Interviewer: The target is a cupin type-2 domain-containing protein: MGYHVIDPADIDPTPDRPCTHRSVGDAADLSELAMNVYEADPGQQLPLVYHYHDRQEEVFYVLSGTLSVETPEGEYAVGPDEVFVADPDSPHRAYNAAESGEPVRVLAIGAPPAADDAHPYEPER

The starting design is a 70-residue minibinder: GASPHSLPVRLVIEYRGEPLYADVDLDLTKDSLQSQGRAALVRALREAGAEITPEIQRKIRRKLMNDFSN

Predicted starting complex, target first:
Amino acid sequence: MGYHVIDPADIDPTPDRPCTHRSVGDAADLSELAMNVYEADPGQQLPLVYHYHDRQEEVFYVLSGTLSVETPEGEYAVGPDEVFVADPDSPHRAYNAAESGEPVRVLAIGAPPAADDAHPYEPER
Amino acid sequence: GASPHSLPVRLVIEYRGEPLYADVDLDLTKDSLQSQGRAALVRALREAGAEITPEIQRKIRRKLMNDFSN
């Protein structure tokens, strides 16, 4: 039994990410879900690569700014207090558009845990 | 990298109270990114003197989940 209050500002950013990535899930030692707080400047993307998961459902709650999401079905724009959901087998690349003019801040969650679940996606293969 | 399908990343995992870094050139033509990250973390942990116990395996799985989600 345990309780935690975590301020993401106290979490060291993950090294070598395309934008600022702070793992709440790692800081809280979560076992059943991934939880990350992102801050991306215009032109930066959230993920390492355009990708999809076999099992994981992914949720992106926009805290501030506007999140763009590239998918094979088109582009989505997601505003503050809106949520983007990627089902399994749904390639996506979340990013902050170069012309947006402001940072985007996003709370992202992925569940359930799954080994060998994340795959790169090459558009136009 | 030499390949346009290669992505250099630095993974980090806590071991004995200190950050331990594992650098990997992810091959984007392969099936699983997590498998490549796992191999890099295991190598770094072994070089630091760690035995890959079930506890350490669970820690690796949690780290990979957070790094390769979203």

How does it sit?

Designer: The binder's second helix runs past the target's Asp26 and Asp29, and its tail reaches strands bearing Asn36, Tyr38 and Phe60. Its first helix meets the target's Asp116 loop, and its first strand touches Pro15 and Leu48. All structures and binding changes here are computed, not measured.

Interviewer: The binder's Phe68 rests against the target's Leu48. Is weaker binding predicted with leucine in its place?

Designer: Yes, weaker binding is predicted. Leucine only grazes the target's Leu48, His53 and Ala118, perhaps filling the space less well than a ring.

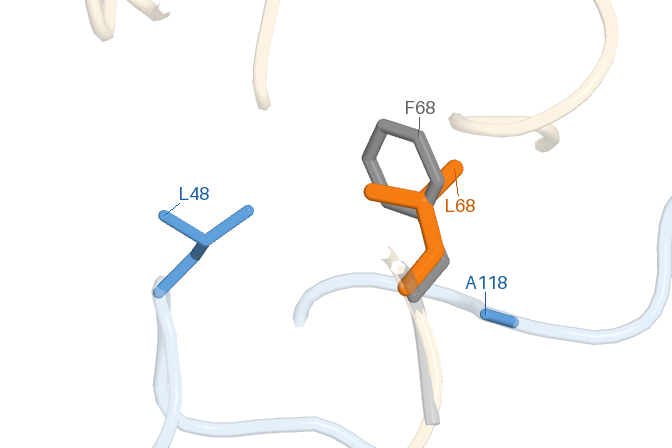
Leucine in place of Phe68 near the target's Leu48 and Ala118, with the old side chain gray, the new orange and target residues blue. Dashes in these pictures mark polar contacts in a single prediction; the discussion ignores those that don't recur across predictions.

Interviewer: The binder's Ser32 hydrogen-bonds to the target's Asp116. Does asparagine there enhance predicted binding?

Designer: Yes, in the prediction, and this becomes the working design. Asparagine hardly touches Asp116, but the binder's Gln34 and Ser35 gain hydrogen bonds to it while Arg38 loses its salt bridge. The benefit may be indirect.

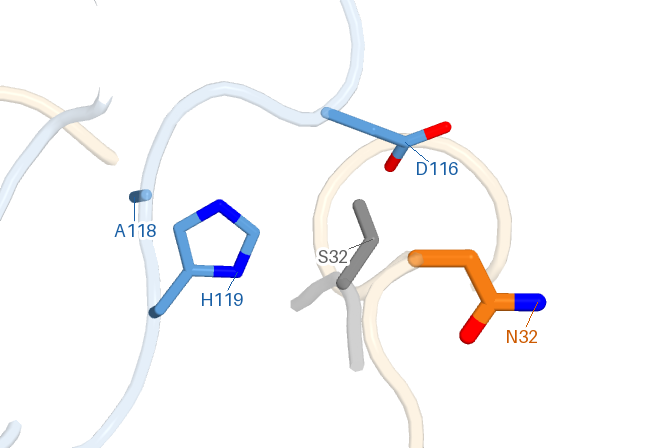
Asparagine in place of Ser32, with the target's Asp116, Ala118 and His119.

Interviewer: The binder's Asn70 hydrogen-bonds to the target's Asn36 and Tyr38 and lies against Phe60 and Ala108. Is a valine variant predicted to be stronger or weaker?

Designer: Much weaker, as modelled. Valine packs against the target's Phe60 and Ala108 through Gly110, but hydrogen-bonds only through its backbone. This site probably needs a polar group on the side chain.

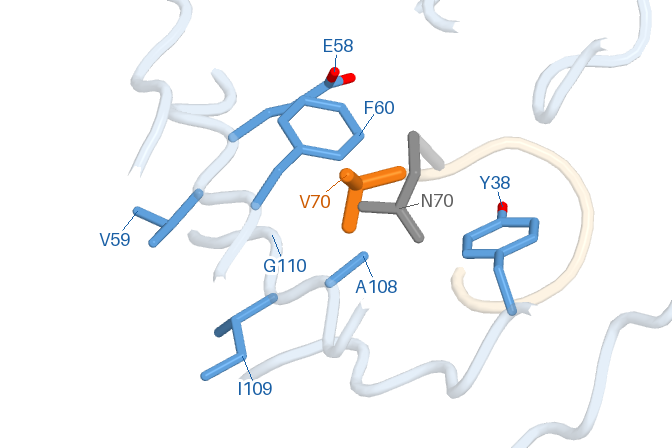
Valine in place of Asn70, with the target's Tyr38, Glu58, Phe60 and Ala108.

Interviewer: The binder's His5 grazes the target's Glu122, and Arg62 grazes Asp29 and Leu30. Is modelled binding gained or reduced with tyrosine in place of His5 and lysine in place of Arg62?

Designer: Neither; it's predicted to be about unchanged. Tyrosine remains peripheral, and lysine's salt bridge to the target's Asp29 brings no evident net benefit.

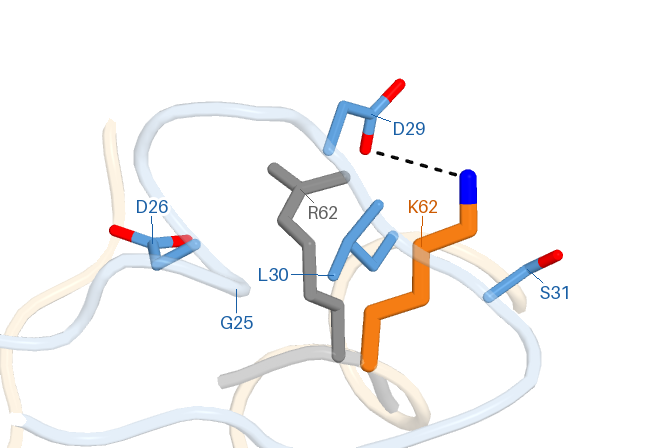
Lysine in place of Arg62, with the target's Asp29, Leu30 and Ser31.

Interviewer: True or false: computed affinity rises with asparagine in place of Arg62 and leucine in place of the binder's Val9, which touches the target's Leu48.

Designer: True, predicted affinity rises, and both mutations join the working design. Leucine keeps the Leu48 contact, while asparagine hydrogen-bonds to the target's Asp29 and packs against Ser31. A shorter polar group may fit better there, but either mutation could be responsible.

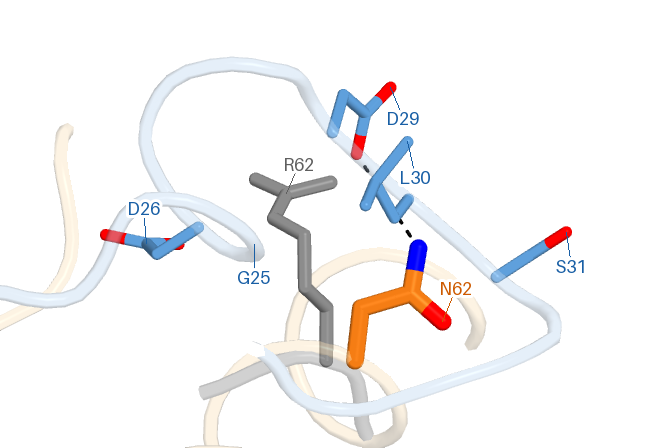
Asparagine in place of Arg62, with the target's Asp29, Leu30 and Ser31.

Interviewer: The binder's Gln34 hydrogen-bonds to the backbone of the target's Asp116 loop, and Ser69 to Gln56 and Tyr38. Does isoleucine in place of Gln34, with leucine in place of Ser69, help or harm?

Designer: It harms predicted binding greatly. Isoleucine keeps its backbone bond and packing with the target's Asp116, while leucine makes only glancing contacts. Neither side chain can hydrogen-bond, which likely matters.

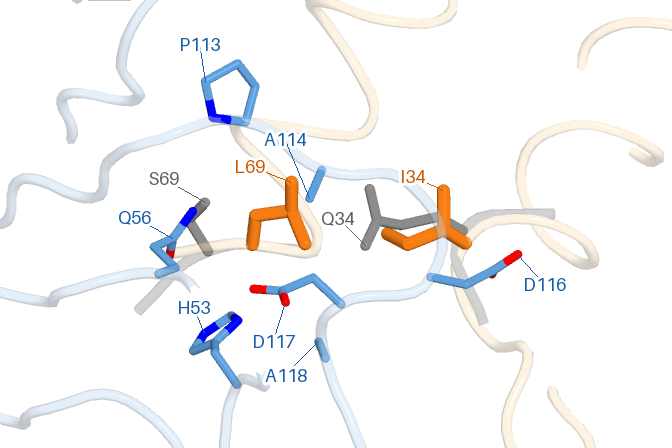
Leucine in place of Ser69 and isoleucine in place of Gln34, with the target's Gln56, Ala114, Asp116 and Asp117.

Interviewer: The binder's Lys63 now just brushes the target's Asp26. Is weaker binding predicted with asparagine?

Designer: No, comparable binding is expected. Asparagine hydrogen-bonds to Asp26, but the binder's Asn62 loses its bond to the target's Asp29, possibly an even trade.

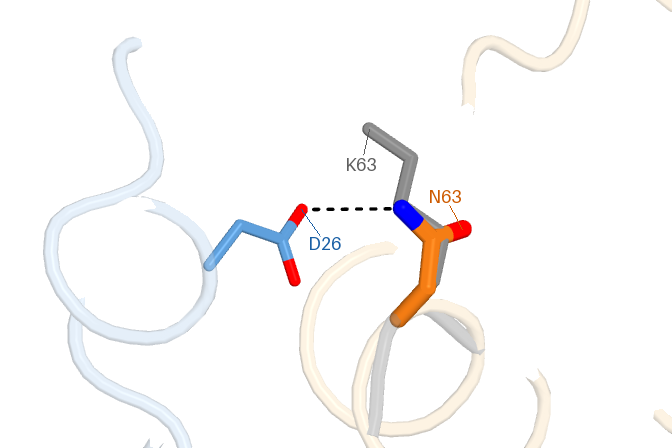
Asparagine in place of Lys63, with the target's Asp26.

Interviewer: The binder's Arg10 touches the target's Pro15, and its backbone bonds to Asp16. Does serine there enhance predicted binding?

Designer: No, modelled binding is essentially unaltered. Serine keeps both contacts, so the long charged side chain seems dispensable.

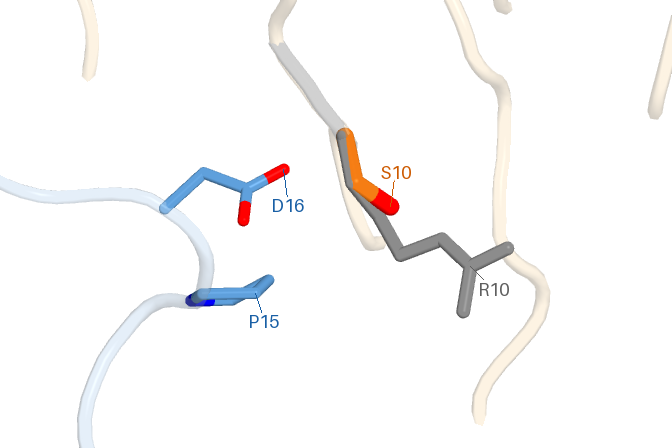
Serine in place of Arg10, with the target's Pro15 and Asp16.

Interviewer: The binder's Ser35 hydrogen-bonds to the target's Asp116, and Ser69 still to Gln56 and Tyr38. Is modelled binding stronger or weaker with histidine in place of Ser35 and tyrosine in place of Ser69?

Designer: Far weaker, by prediction. Histidine keeps only the backbone bond to Asp116. Tyrosine reaches the target's His53, Ala114 and Asp117 but gives up serine's bonds. Either larger residue may disturb the fit.

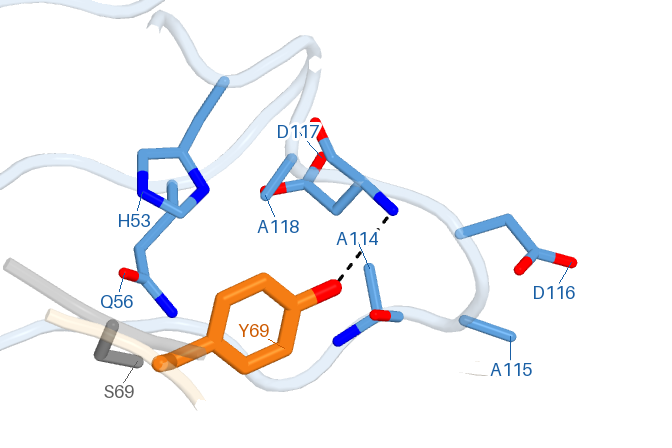
Tyrosine in place of Ser69, with the target's His53, Gln56, Ala114 and Asp117.

Interviewer: The binder's Asp31 touches the target's His119, and the binder's Leu33 packs against Pro120. Is predicted binding gained or reduced with tyrosine in place of Asp31 and lysine in place of Leu33?

Designer: Sharply reduced, as computed. Tyrosine touches both target residues, but lysine loses Pro120, as does the binder's Leu28, and Gln34 sheds hydrogen bonds. A charge may suit that nonpolar patch poorly, though tyrosine could contribute too.

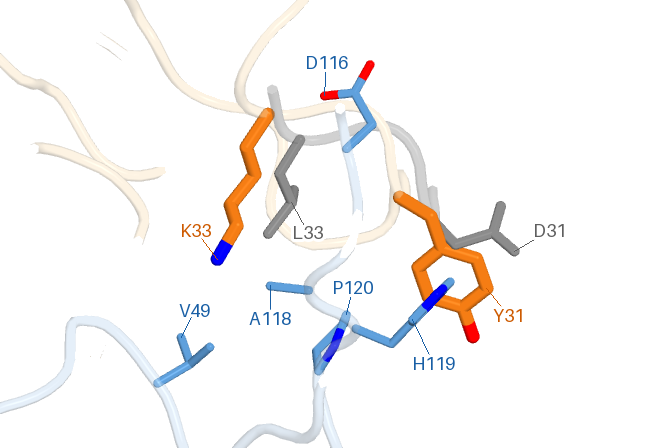
Lysine in place of Leu33 and tyrosine in place of Asp31, with the target's Asp116, His119 and Pro120.

Interviewer: The binder's Met65 lies against the target's Ser31, Leu33, Ala34 and Pro113, while Lys63 skims Asp26. True or false: phenylalanine in place of Met65, with arginine in place of Lys63, boosts computed affinity.

Designer: True, predicted affinity goes up, and the working design takes both. Arginine forms a salt bridge with the target's Asp26 and a hydrogen bond to Thr14. Phenylalanine covers the target's Leu33, Ala34, Pro112 and Pro113, a nonpolar surface that plausibly suits a ring. Their contributions can't be separated.

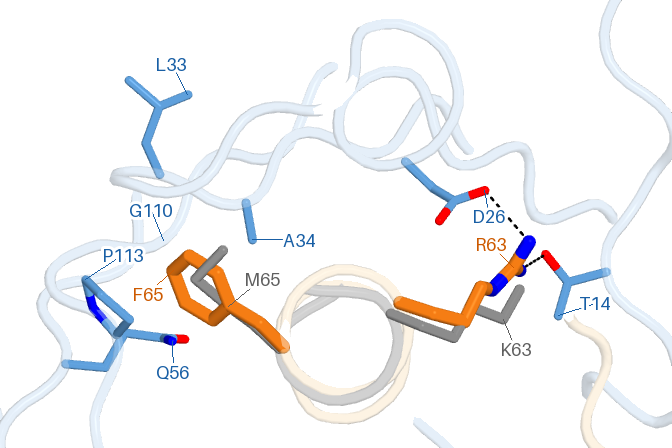
Phenylalanine in place of Met65 and arginine in place of Lys63, with the target's Thr14, Asp26, Leu33 and Pro113.

Interviewer: The binder's His5 still grazes the target's Glu122, and Asn70 bonds to Asn36. Does glutamate in place of His5, with threonine in place of Asn70, help or harm?

Designer: Neither, really, in the prediction. Glutamate finds no lasting contact. Threonine is shaped like valine, but its hydroxyl bonds to the target's Asn36 and Tyr38, supporting the idea that polarity matters here.

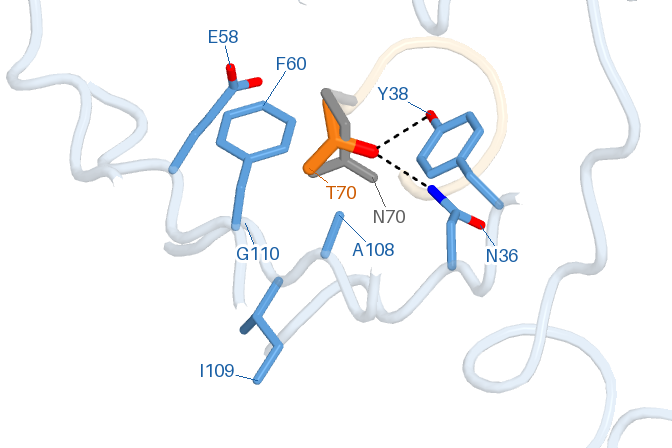
Threonine in place of Asn70, with the target's Asn36, Tyr38 and Phe60.

Interviewer: The binder's Arg58 forms a salt bridge with the target's Asp29, and Ser69 holds Gln56 and Tyr38. Is weaker binding predicted with glutamate in place of Arg58 and valine in place of Ser69?

Designer: Yes, far weaker binding is predicted. The binder can't be placed reliably, so new contacts are unknown. Repulsion from Asp29 and the missing serine hydroxyl are both plausible causes.

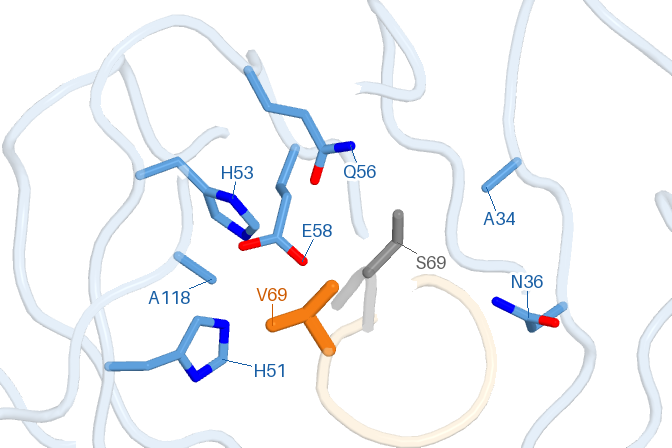
Valine in place of Ser69, with the target's Asn36, His53 and Gln56.

Interviewer: The binder's Leu28 touches the target's Pro120, and Phe68 now only skims Leu48, His53 and Ala118. Is modelled binding enhanced by valine in place of Leu28 and asparagine in place of Phe68?

Designer: No, predicted binding is greatly diminished, with no trustworthy arrangement to inspect. Both mutations remove hydrophobic bulk, and the earlier leucine variant also suggests that Phe68 matters more than its light contacts imply.

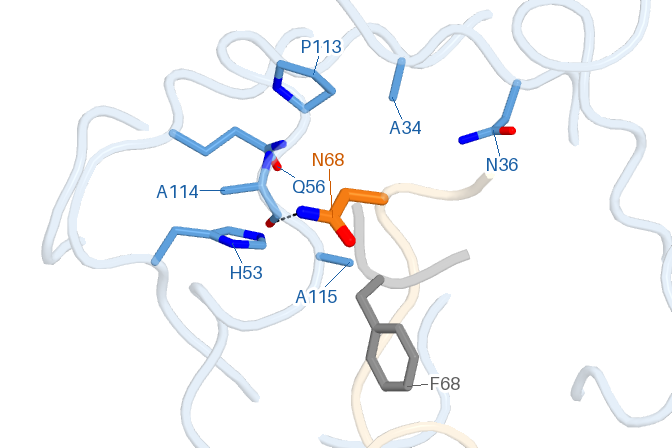
Asparagine in place of Phe68, with the target's His53, Gln56 and Pro113.

Interviewer: The binder's Asn32 sits lightly against the target's Asp116, and Ser69 has the same partners. Is predicted binding stronger or weaker with aspartate in place of Asn32 and glutamine in place of Ser69?

Designer: Much weaker, as modelled. Aspartate brings a like charge near Asp116. Glutamine bonds to the target's Asn36 and Glu58, while the binder's Asn70 loses its bond to Asn36. Every Ser69 replacement fares badly, suggesting a size limit, but each comes with another mutation.

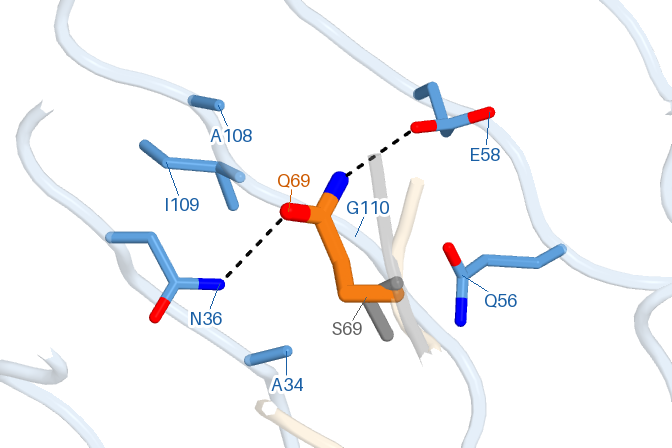
Glutamine in place of Ser69, with the target's Asn36, Gln56 and Glu58.

Interviewer: The binder's Asn66 hydrogen-bonds to the target's Ser23, Met35 and Asn36. Is computed binding gained or reduced with threonine?

Designer: Neither; the prediction is about level. Threonine bonds to Ser23 and Asn36, apparently a sufficient substitute.

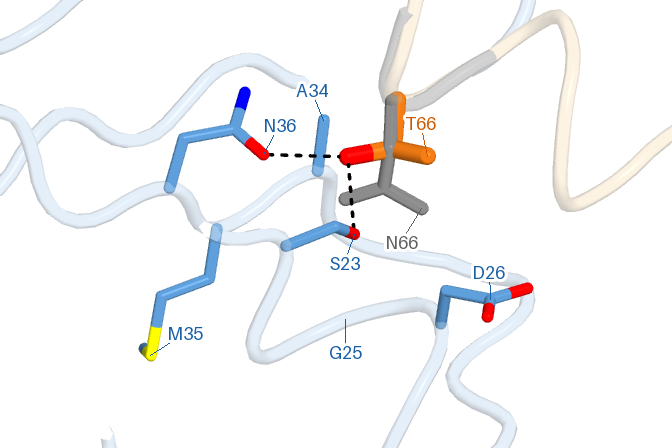
Threonine in place of Asn66, with the target's Ser23, Met35 and Asn36.

Interviewer: Which design is best overall?

Designer: The working design with Leu9, Asn32, Asn62, Arg63 and Phe65, predicted to bind far better than the start: GASPHSLPLRLVIEYRGEPLYADVDLDLTKDNLQSQGRAALVRALREAGAEITPEIQRKIRNRLFNDFSN

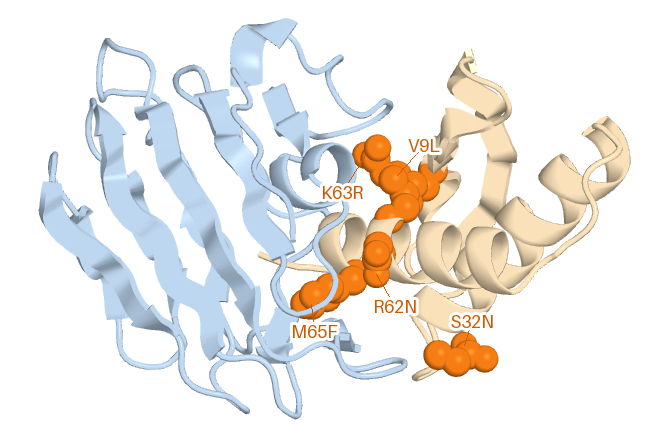
The final complex, with the target pale blue, the binder pale orange and mutated side chains as orange spheres.

Interviewer: What does this target want from a binder?

Designer: The predictions favor a polar tail, with serine at binder position 69 and asparagine or threonine at 66 and 70, bonding into the target's strands. They favor Gln34 and Ser35 holding the target's Asp116 loop, with neutral Asn32 alongside. The binder's Arg58, Asn62 and Arg63 meet the target's acidic Asp26 and Asp29. Hydrophobic contact comes from the binder's Phe65 against Pro113 and its neighbors, Leu28 and Leu33 against Pro120, and Leu9 against Leu48, and Phe68 is best kept aromatic. Binder positions 5 and 10 appear tolerant.

The predictions disfavor valine at binder position 70 and leucine at 68. Less certainly, since the evidence comes from paired mutations, they disfavor enlarging Ser69, putting a charge at 33, and placing acidic side chains beside the target's aspartates.